Interviewer: The target is UPF0401 protein ECP_3010 from Escherichia coli: MPGCTSRLLPEGPFSRNQALAVTTAYLNVLIEDDQGTHFRLVIRNAEGQLRWRCWNFEPDAGKQLNPYLASEGILRQ

The starting nanobody, numbered sequentially, is: EVQLVESGGGLVQAGGSLRLSCAASGFSVRYSDMGWYRQAPGKQRVVVASITSGGRTAYPDSVKGRFTISRDNAKNTVYLQMNSLKPEDTAVYYCAKDEDRIGGPILHWGQGTQVTVSS

Computed backbone of the complex, before any changes:
């Protein structure tokens, strides 16, 4: 459905701008281990426990993260 | 106490190969996220390979196809095989244990091993 792609990552590697769109949309998604070009995008639950993370350059980075965004992401209202 | 000791660095001609080793103690590499990082003079330390506890590996484009991270759980050791080396690969290489804590990650580093690639 078209609406889901506005809050999800591309299935492969993603850019900083794409990551920032996600961290802006979701309260519990963070950029960590930030080296500039390379960084991790991380989802933590309400208790701060790691649910999933990956480097932005992983071949299926968005495919790995998107199910967690859909199921555990806390949208900004 | 987490300890990481890197070895295997040295001087090598462009196009050559090196295998770096990271002997770990105080924890099991089998259950840990591990990585190799490098720092060239005047630059920040950057990731060149990662391996999750589940065995998933990842490499930035600058080294993909040339570098391979692996581990030997029986020896509690992580390796970086570096092939087709280029002068721009010259750096101090660090092994890291990636410990996640509430409030963010904590990286445990070794002392590093120098790799110098001559043209």
């Amino acid at each position: 459905m078209p609406g889901c792609t506005s809050r999800l990552l591309p299935e492969g590697p993603f850019s900083r701008n794409q990551a920032l769109a996600v961290t802006t949309a979701y309260l519990n998604v963070l950029i960590e281990d930030d080296q500039g070009t390379h960084f991790r995008l991380v989802i933590r639950n309400a208790e701060g426990q790691l649910r999933w993370r990956c480097w932005n350059f992983e071949p299926d980075a968005g495919k790995q993260l998107n199910p967690y965004l859909a199921s555990e992401g806390i949208l900004r209202q | 106490e987490v300890q990481l000791v890197e070895s295997g660095g040295g001087l090598v001609q462009a196009g050559g190969s090196l295998r770096l080793s990271c002997a770990a103690s105080g924890f099991s590499v089998r259950y840990s996220d591990m990585g190799w990082y490098r720092q060239a003079p005047g630059k920040q330390r950057v990731v060149v390979a990662s391996i999750t506890s589940g065995g998933r590996t990842a490499y930035p484009d600058s080294v993909k196809g040339r570098f391979t991270i692996s581990r030997d759980n029986a020896k509690n050791t992580v390796y970086l095989q570096m092939n087709s080396l280029k002068p721009e690969d010259t750096a101090v290489y660090y092994c890291a244990k990636d410990e996640d804590r509430i409030g963010g990650p904590i990286l445990h580093w070794g002392q590093g091993t120098q790799v110098t690639v001559s043209s």

Designer: Every structure and outcome here comes from prediction rather than measurement.

Interviewer: Should the binder edits Y59L/D98Q be avoided?

Designer: Not necessarily; they're predicted to be neutral, so the start remains the incumbent, our best so far. CDR2 position 59 only grazes target F57 either way. In CDR3, Q98 replaces salt bridges to target R40 and R53 with hydrogen bonds, which may compensate for the lost charge.

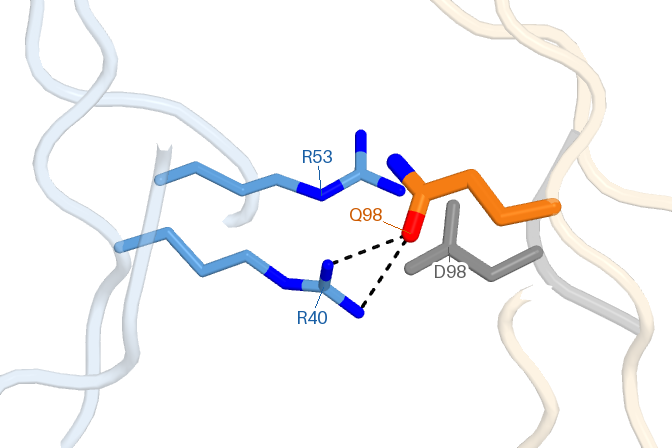
D98Q beside target R40 and R53, with the old side chain gray, the new one orange and target residues blue. Each close-up shows one of several predicted models, with close polar atoms joined by dashes; the text counts only contacts that most of the models share.

Interviewer: If R56K/L107K were the only difference from the incumbent, would binding remain the same?

Designer: No, predicted binding increases, and both edits carry forward. CDR2 position 56 trades packing against target Q64 for a salt bridge to D60. In CDR3, L107 skims target D33, whereas K107 sits near target R40, a like charge. The bridge looks like the easier explanation, but neither edit is isolated.

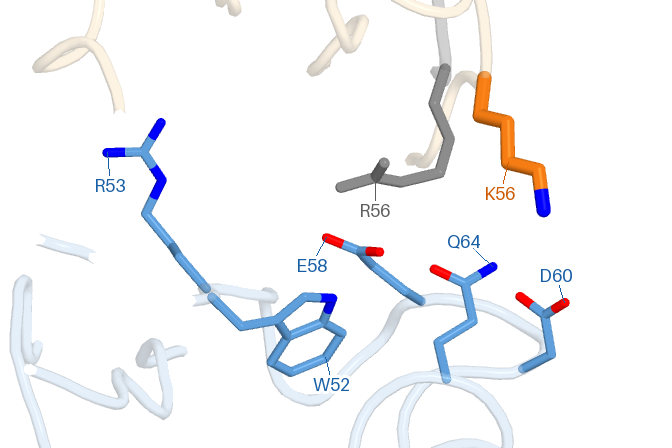
R56K with target W52, R53, E58, D60 and Q64.

Interviewer: What's the likely effect of K56Y/A58Y?

Designer: A large predicted loss, with no reliable placement of the binder. Tyrosine cannot keep K56's salt bridge to target D60, and a ring may not fit where little A58, also in CDR2, meets target F57 and E58.

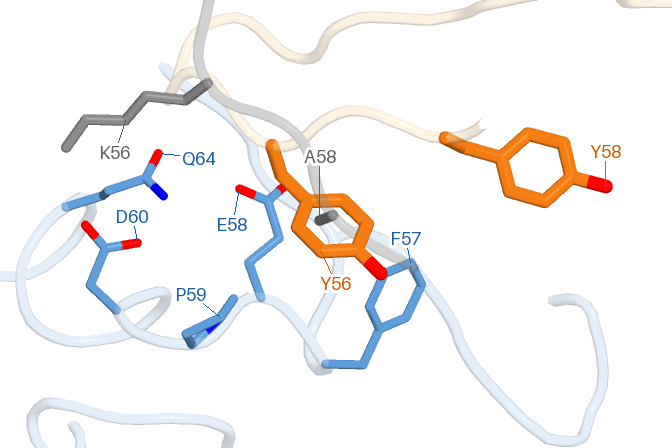
K56Y/A58Y with target F57, E58, P59, D60 and Q64.

Interviewer: How does K56R/K107F affect the thermodynamic favorability of binding?

Designer: It goes down in the prediction. R56 exchanges target D60 for contacts with W52, R53, E58 and Q64, while F107 lies against target D33. A hydrophobic ring may suit that carboxylate poorly, and the binder's Y37 and A58 also lose packing against target aromatics.

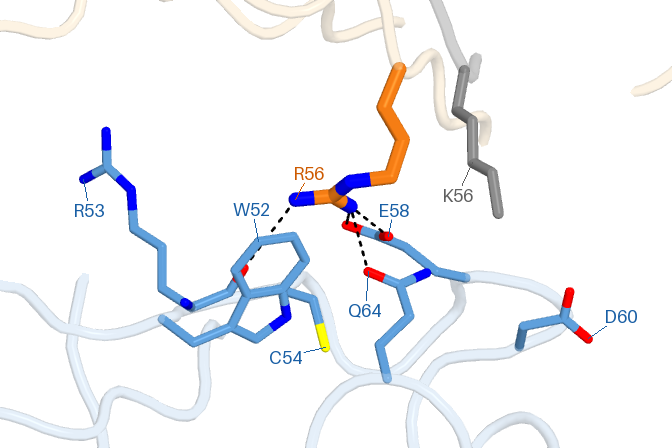
K56R with target W52, R53, E58, D60 and Q64.

Interviewer: Should D98Y/E99Y be avoided?

Designer: Yes, predicted binding drops sharply, and the pose becomes uncertain. In the incumbent, these CDR3 acids form salt bridges with target R40 and R44, respectively. Bulky neutral rings probably match that basic patch badly.

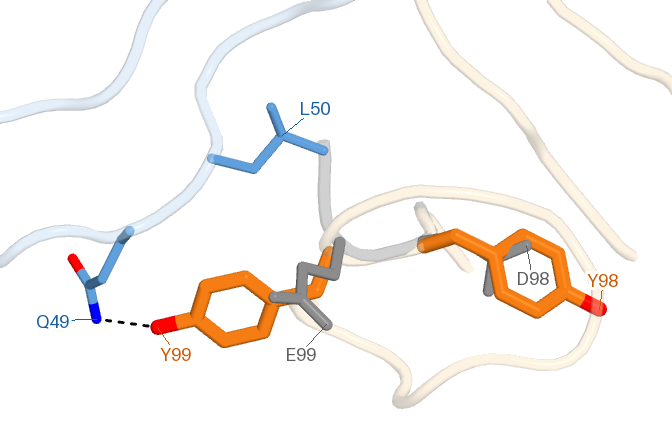
D98Y/E99Y with target Q49 and L50, the old binder overlaid on the new pose.

Interviewer: With only Y59F/R101Q changed, would binding remain the same?

Designer: Yes, about the same in the model, so the incumbent stays. Position 59 still brushes target F57. CDR3's R101 lightly touches target L50, R51 and W52, and Q101 only L50, so there seems little to lose.

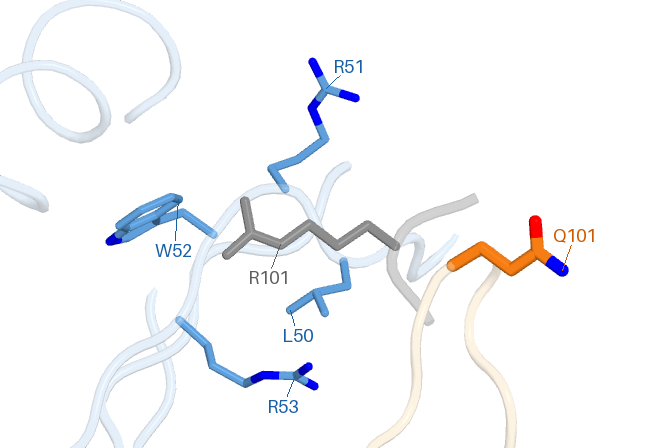
R101Q with target L50, R51, W52 and R53.

Interviewer: What's the likely effect of R101Q/K107N?

Designer: A loss in predicted binding. Q101 remains peripheral, and N107 hardly reaches target D33 or R40. Since R101Q is tolerated alongside Y59F, suspicion falls on losing K107. Its charge may complement target D33 despite the neighboring arginine.

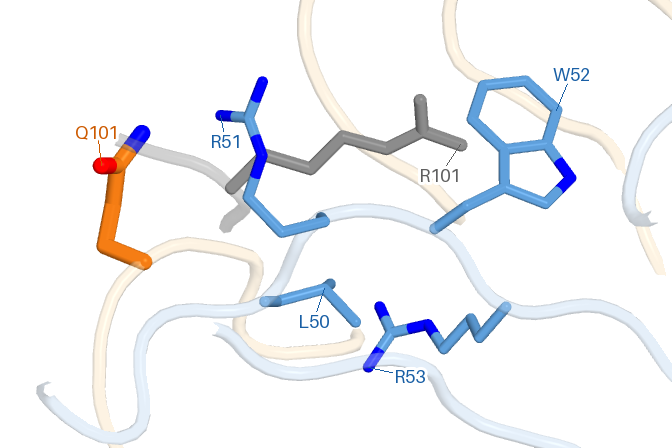
R101Q in this variant, with target L50, R51, W52 and R53.

Interviewer: Does K56H/A58V make binding more or less favorable?

Designer: Probably less, by the prediction. V58 preserves alanine's packing against target F57 and E58. H56 gives up the salt bridge to target D60 for a hydrogen bond to E58, and mostly uncharged histidine may be a weaker partner for these acids.

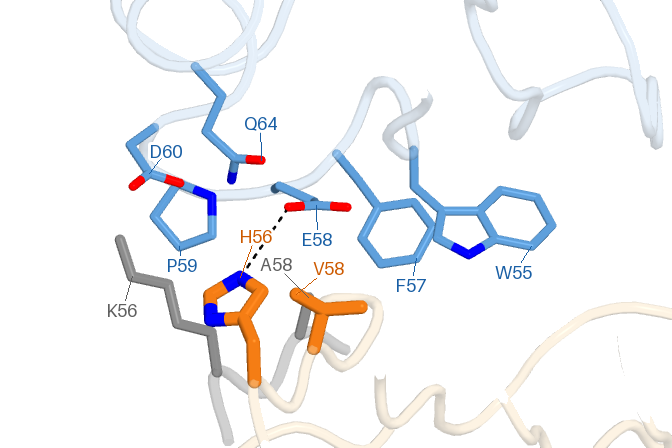
K56H/A58V with target W55, F57, E58, D60 and Q64.

Interviewer: Should S28T/A58V be avoided?

Designer: Not necessarily; the variant is computed to be neutral and isn't kept. CDR1 position 28 makes no lasting target contact either way, and V58 again rests against target F57 and E58. That tolerance points toward histidine as the previous variant's likely problem.

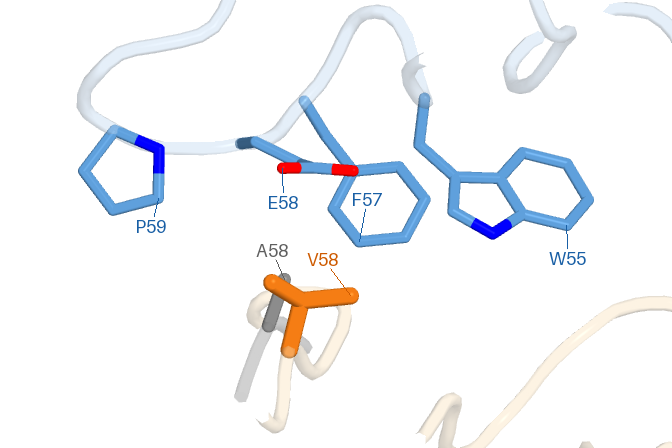
A58V with target W55, F57, E58 and P59.

Interviewer: If S50L/K56H were the only difference, would binding stay the same?

Designer: No, it's expected to decrease. In CDR2, S50 just reaches target W55, while the binder's new L50 packs against W55 and F57. But the pose shifts, and H56 loses the bridge to target D60 without finding a steady partner. Extra hydrophobic contact apparently doesn't offset those changes.

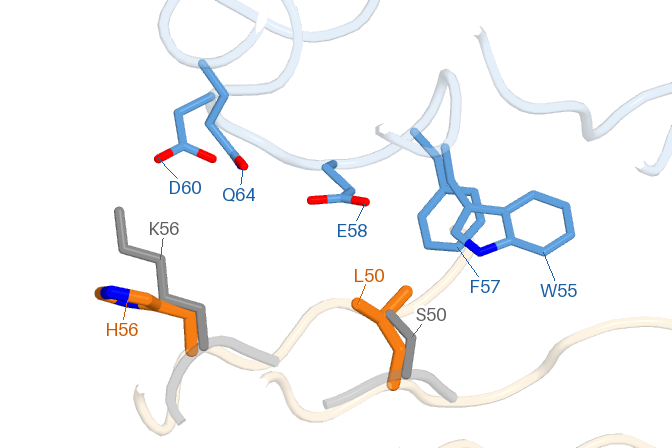
S50L/K56H with target W55, F57, E58, D60 and Q64.

Interviewer: What's the likely effect of I102L/P105S?

Designer: A predicted gain, making this the incumbent. Neither old CDR3 residue holds a steady contact, but L102 packs against target Q49 and S105 hydrogen-bonds to target R44 and R53. The loop's backbone also gains hydrogen bonds to target R44 and G48. Removing proline may let the loop settle, though either edit could contribute.

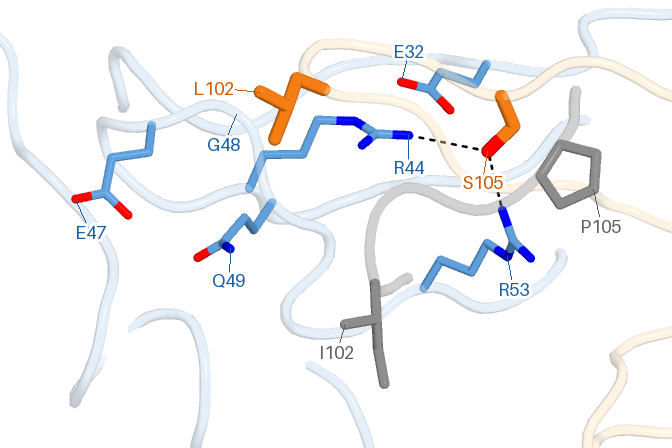
I102L/P105S with target R44, G48, Q49 and R53, the old binder overlaid on the new pose.

Interviewer: How does K56L/D100V affect the favorability of binding?

Designer: It falls steeply in the model. L56 loses the salt bridge to target D60 and only skims E58 and Q64. CDR3's V100 retains aspartate's packing against target L50, but binder S105 loses its hydrogen bond to target R53. Removing charges near both acidic and basic patches plausibly explains the fall.

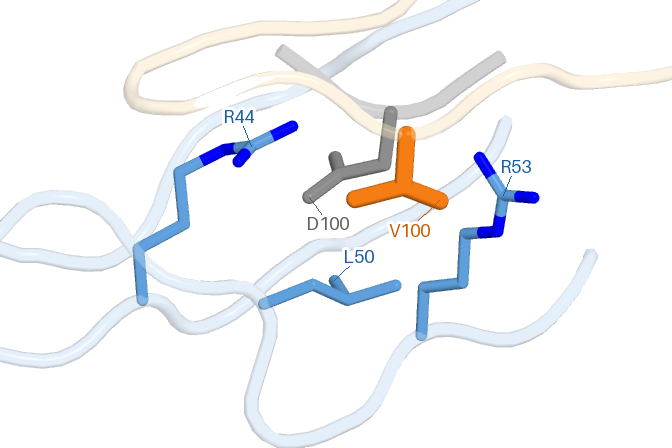
D100V with target R44, L50 and R53.

Interviewer: Should S50W/Y59F be avoided?

Designer: Yes, predicted binding drops. W50 turns serine's faint contact into packing against target R40 and W55, but the pose moves and framework V47 loses its packing against target Q35. F59 still only grazes target F57 and is tolerated earlier, so bulk at 50 is the likelier cause.

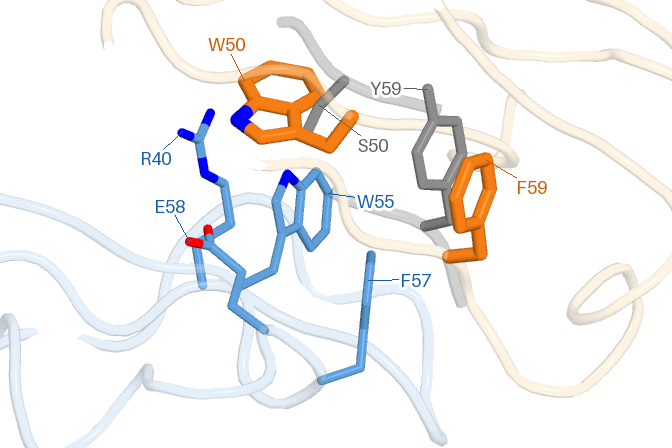
S50W/Y59F with target R40, W55, F57 and E58.

Interviewer: Would R101D/L102T leave binding unchanged?

Designer: Probably not; the prediction leans toward a decrease. D101 keeps the backbone hydrogen bond to target R44, and T102 touches target G48 as well as Q49. However, binder D98 loses its bridge to target R53, and binder G103 its backbone bond to target G48, suggesting a less well seated CDR3.

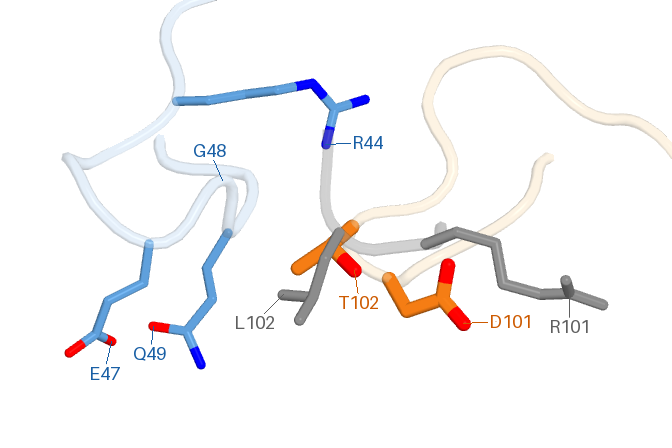
R101D/L102T with target R44, E47, G48 and Q49.

Interviewer: What's the likely effect of A58K/G103R?

Designer: A large predicted loss, without a trustworthy pose. In the incumbent, A58 sits against target E58, and CDR3's G103 bonds backbone to backbone with target G48. Long, charged side chains might disrupt either close approach.

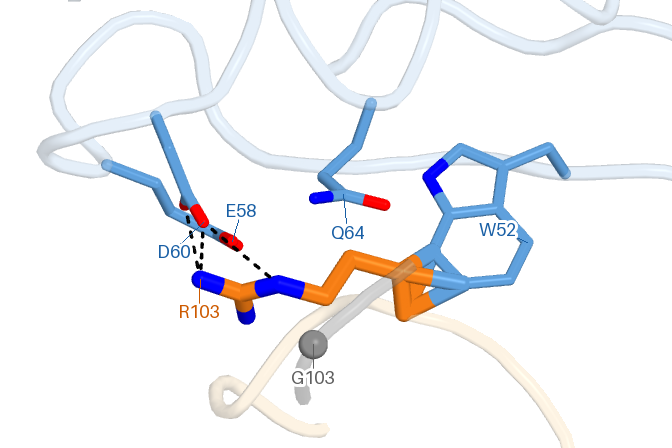
G103R with target W52, E58, D60 and Q64, the old binder overlaid on the new pose.

Interviewer: How does K56R/R101Y affect thermodynamic favorability?

Designer: It rises slightly in the prediction, and both edits are kept. R56 swaps the bridge to target D60 for one to E58, packs against W52 and Q64, and hydrogen-bonds to Q64 and the R53 backbone. Y101 loses the backbone bond to target R44 and makes only glancing contact. Arginine's broad, flat tip may help, although it isn't tested alone. Its similar contacts in K56R/K107F further implicate F107 in that loss.

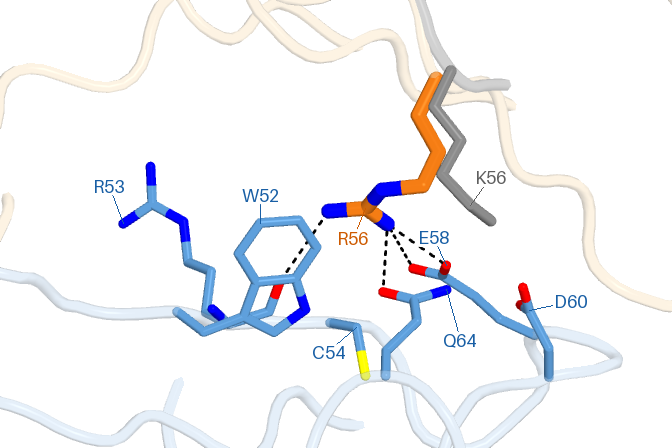
K56R in this variant, with target W52, R53, E58, D60 and Q64.

Interviewer: Which design is best overall?

Designer: That variant, which differs from the start by R101Y/I102L/P105S/L107K. It is predicted to bind far better, with a confidently modelled interface: EVQLVESGGGLVQAGGSLRLSCAASGFSVRYSDMGWYRQAPGKQRVVVASITSGGRTAYPDSVKGRFTISRDNAKNTVYLQMNSLKPEDTAVYYCAKDEDYLGGSIKHWGQGTQVTVSS

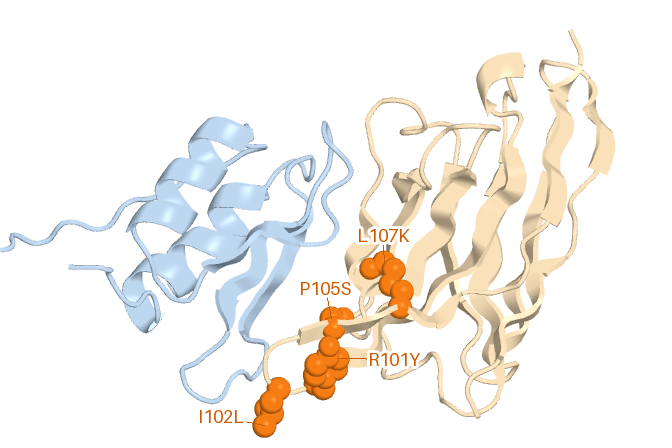
The final complex, with the target pale blue, the binder pale orange and side chains differing from the start as orange spheres.

Interviewer: What does this target want from a binder?

Designer: The predictions favor matching its charged patches. The binder's D33 in CDR1, D98 and D100 pair with target R53, and D98 also with target R40, although glutamine at 98 is tolerated in one variant. Positive side chains are favored at binder 56, facing target E58 and D60, and at 107, where lysine ends up bridging to target D33.

The framework supplies packing, with Y37, V47 and P60 against the target's W55 and F57 patch, and Q44, V46 and V47 around target Q35; no edit tests those positions. In CDR3, the favored arrangement has leucine at 102 against target Q49, serine at 105, and G103 and G104 offering backbone hydrogen bonds to target G48 and R44.

Binder 59 and 101 seem more permissive, while 50 and 58 appear best kept small. The predictions disfavor variants that add bulk at those two positions or at 103, remove the positive charge at 56 or 107, or replace the CDR3 acids with aromatic or hydrophobic residues.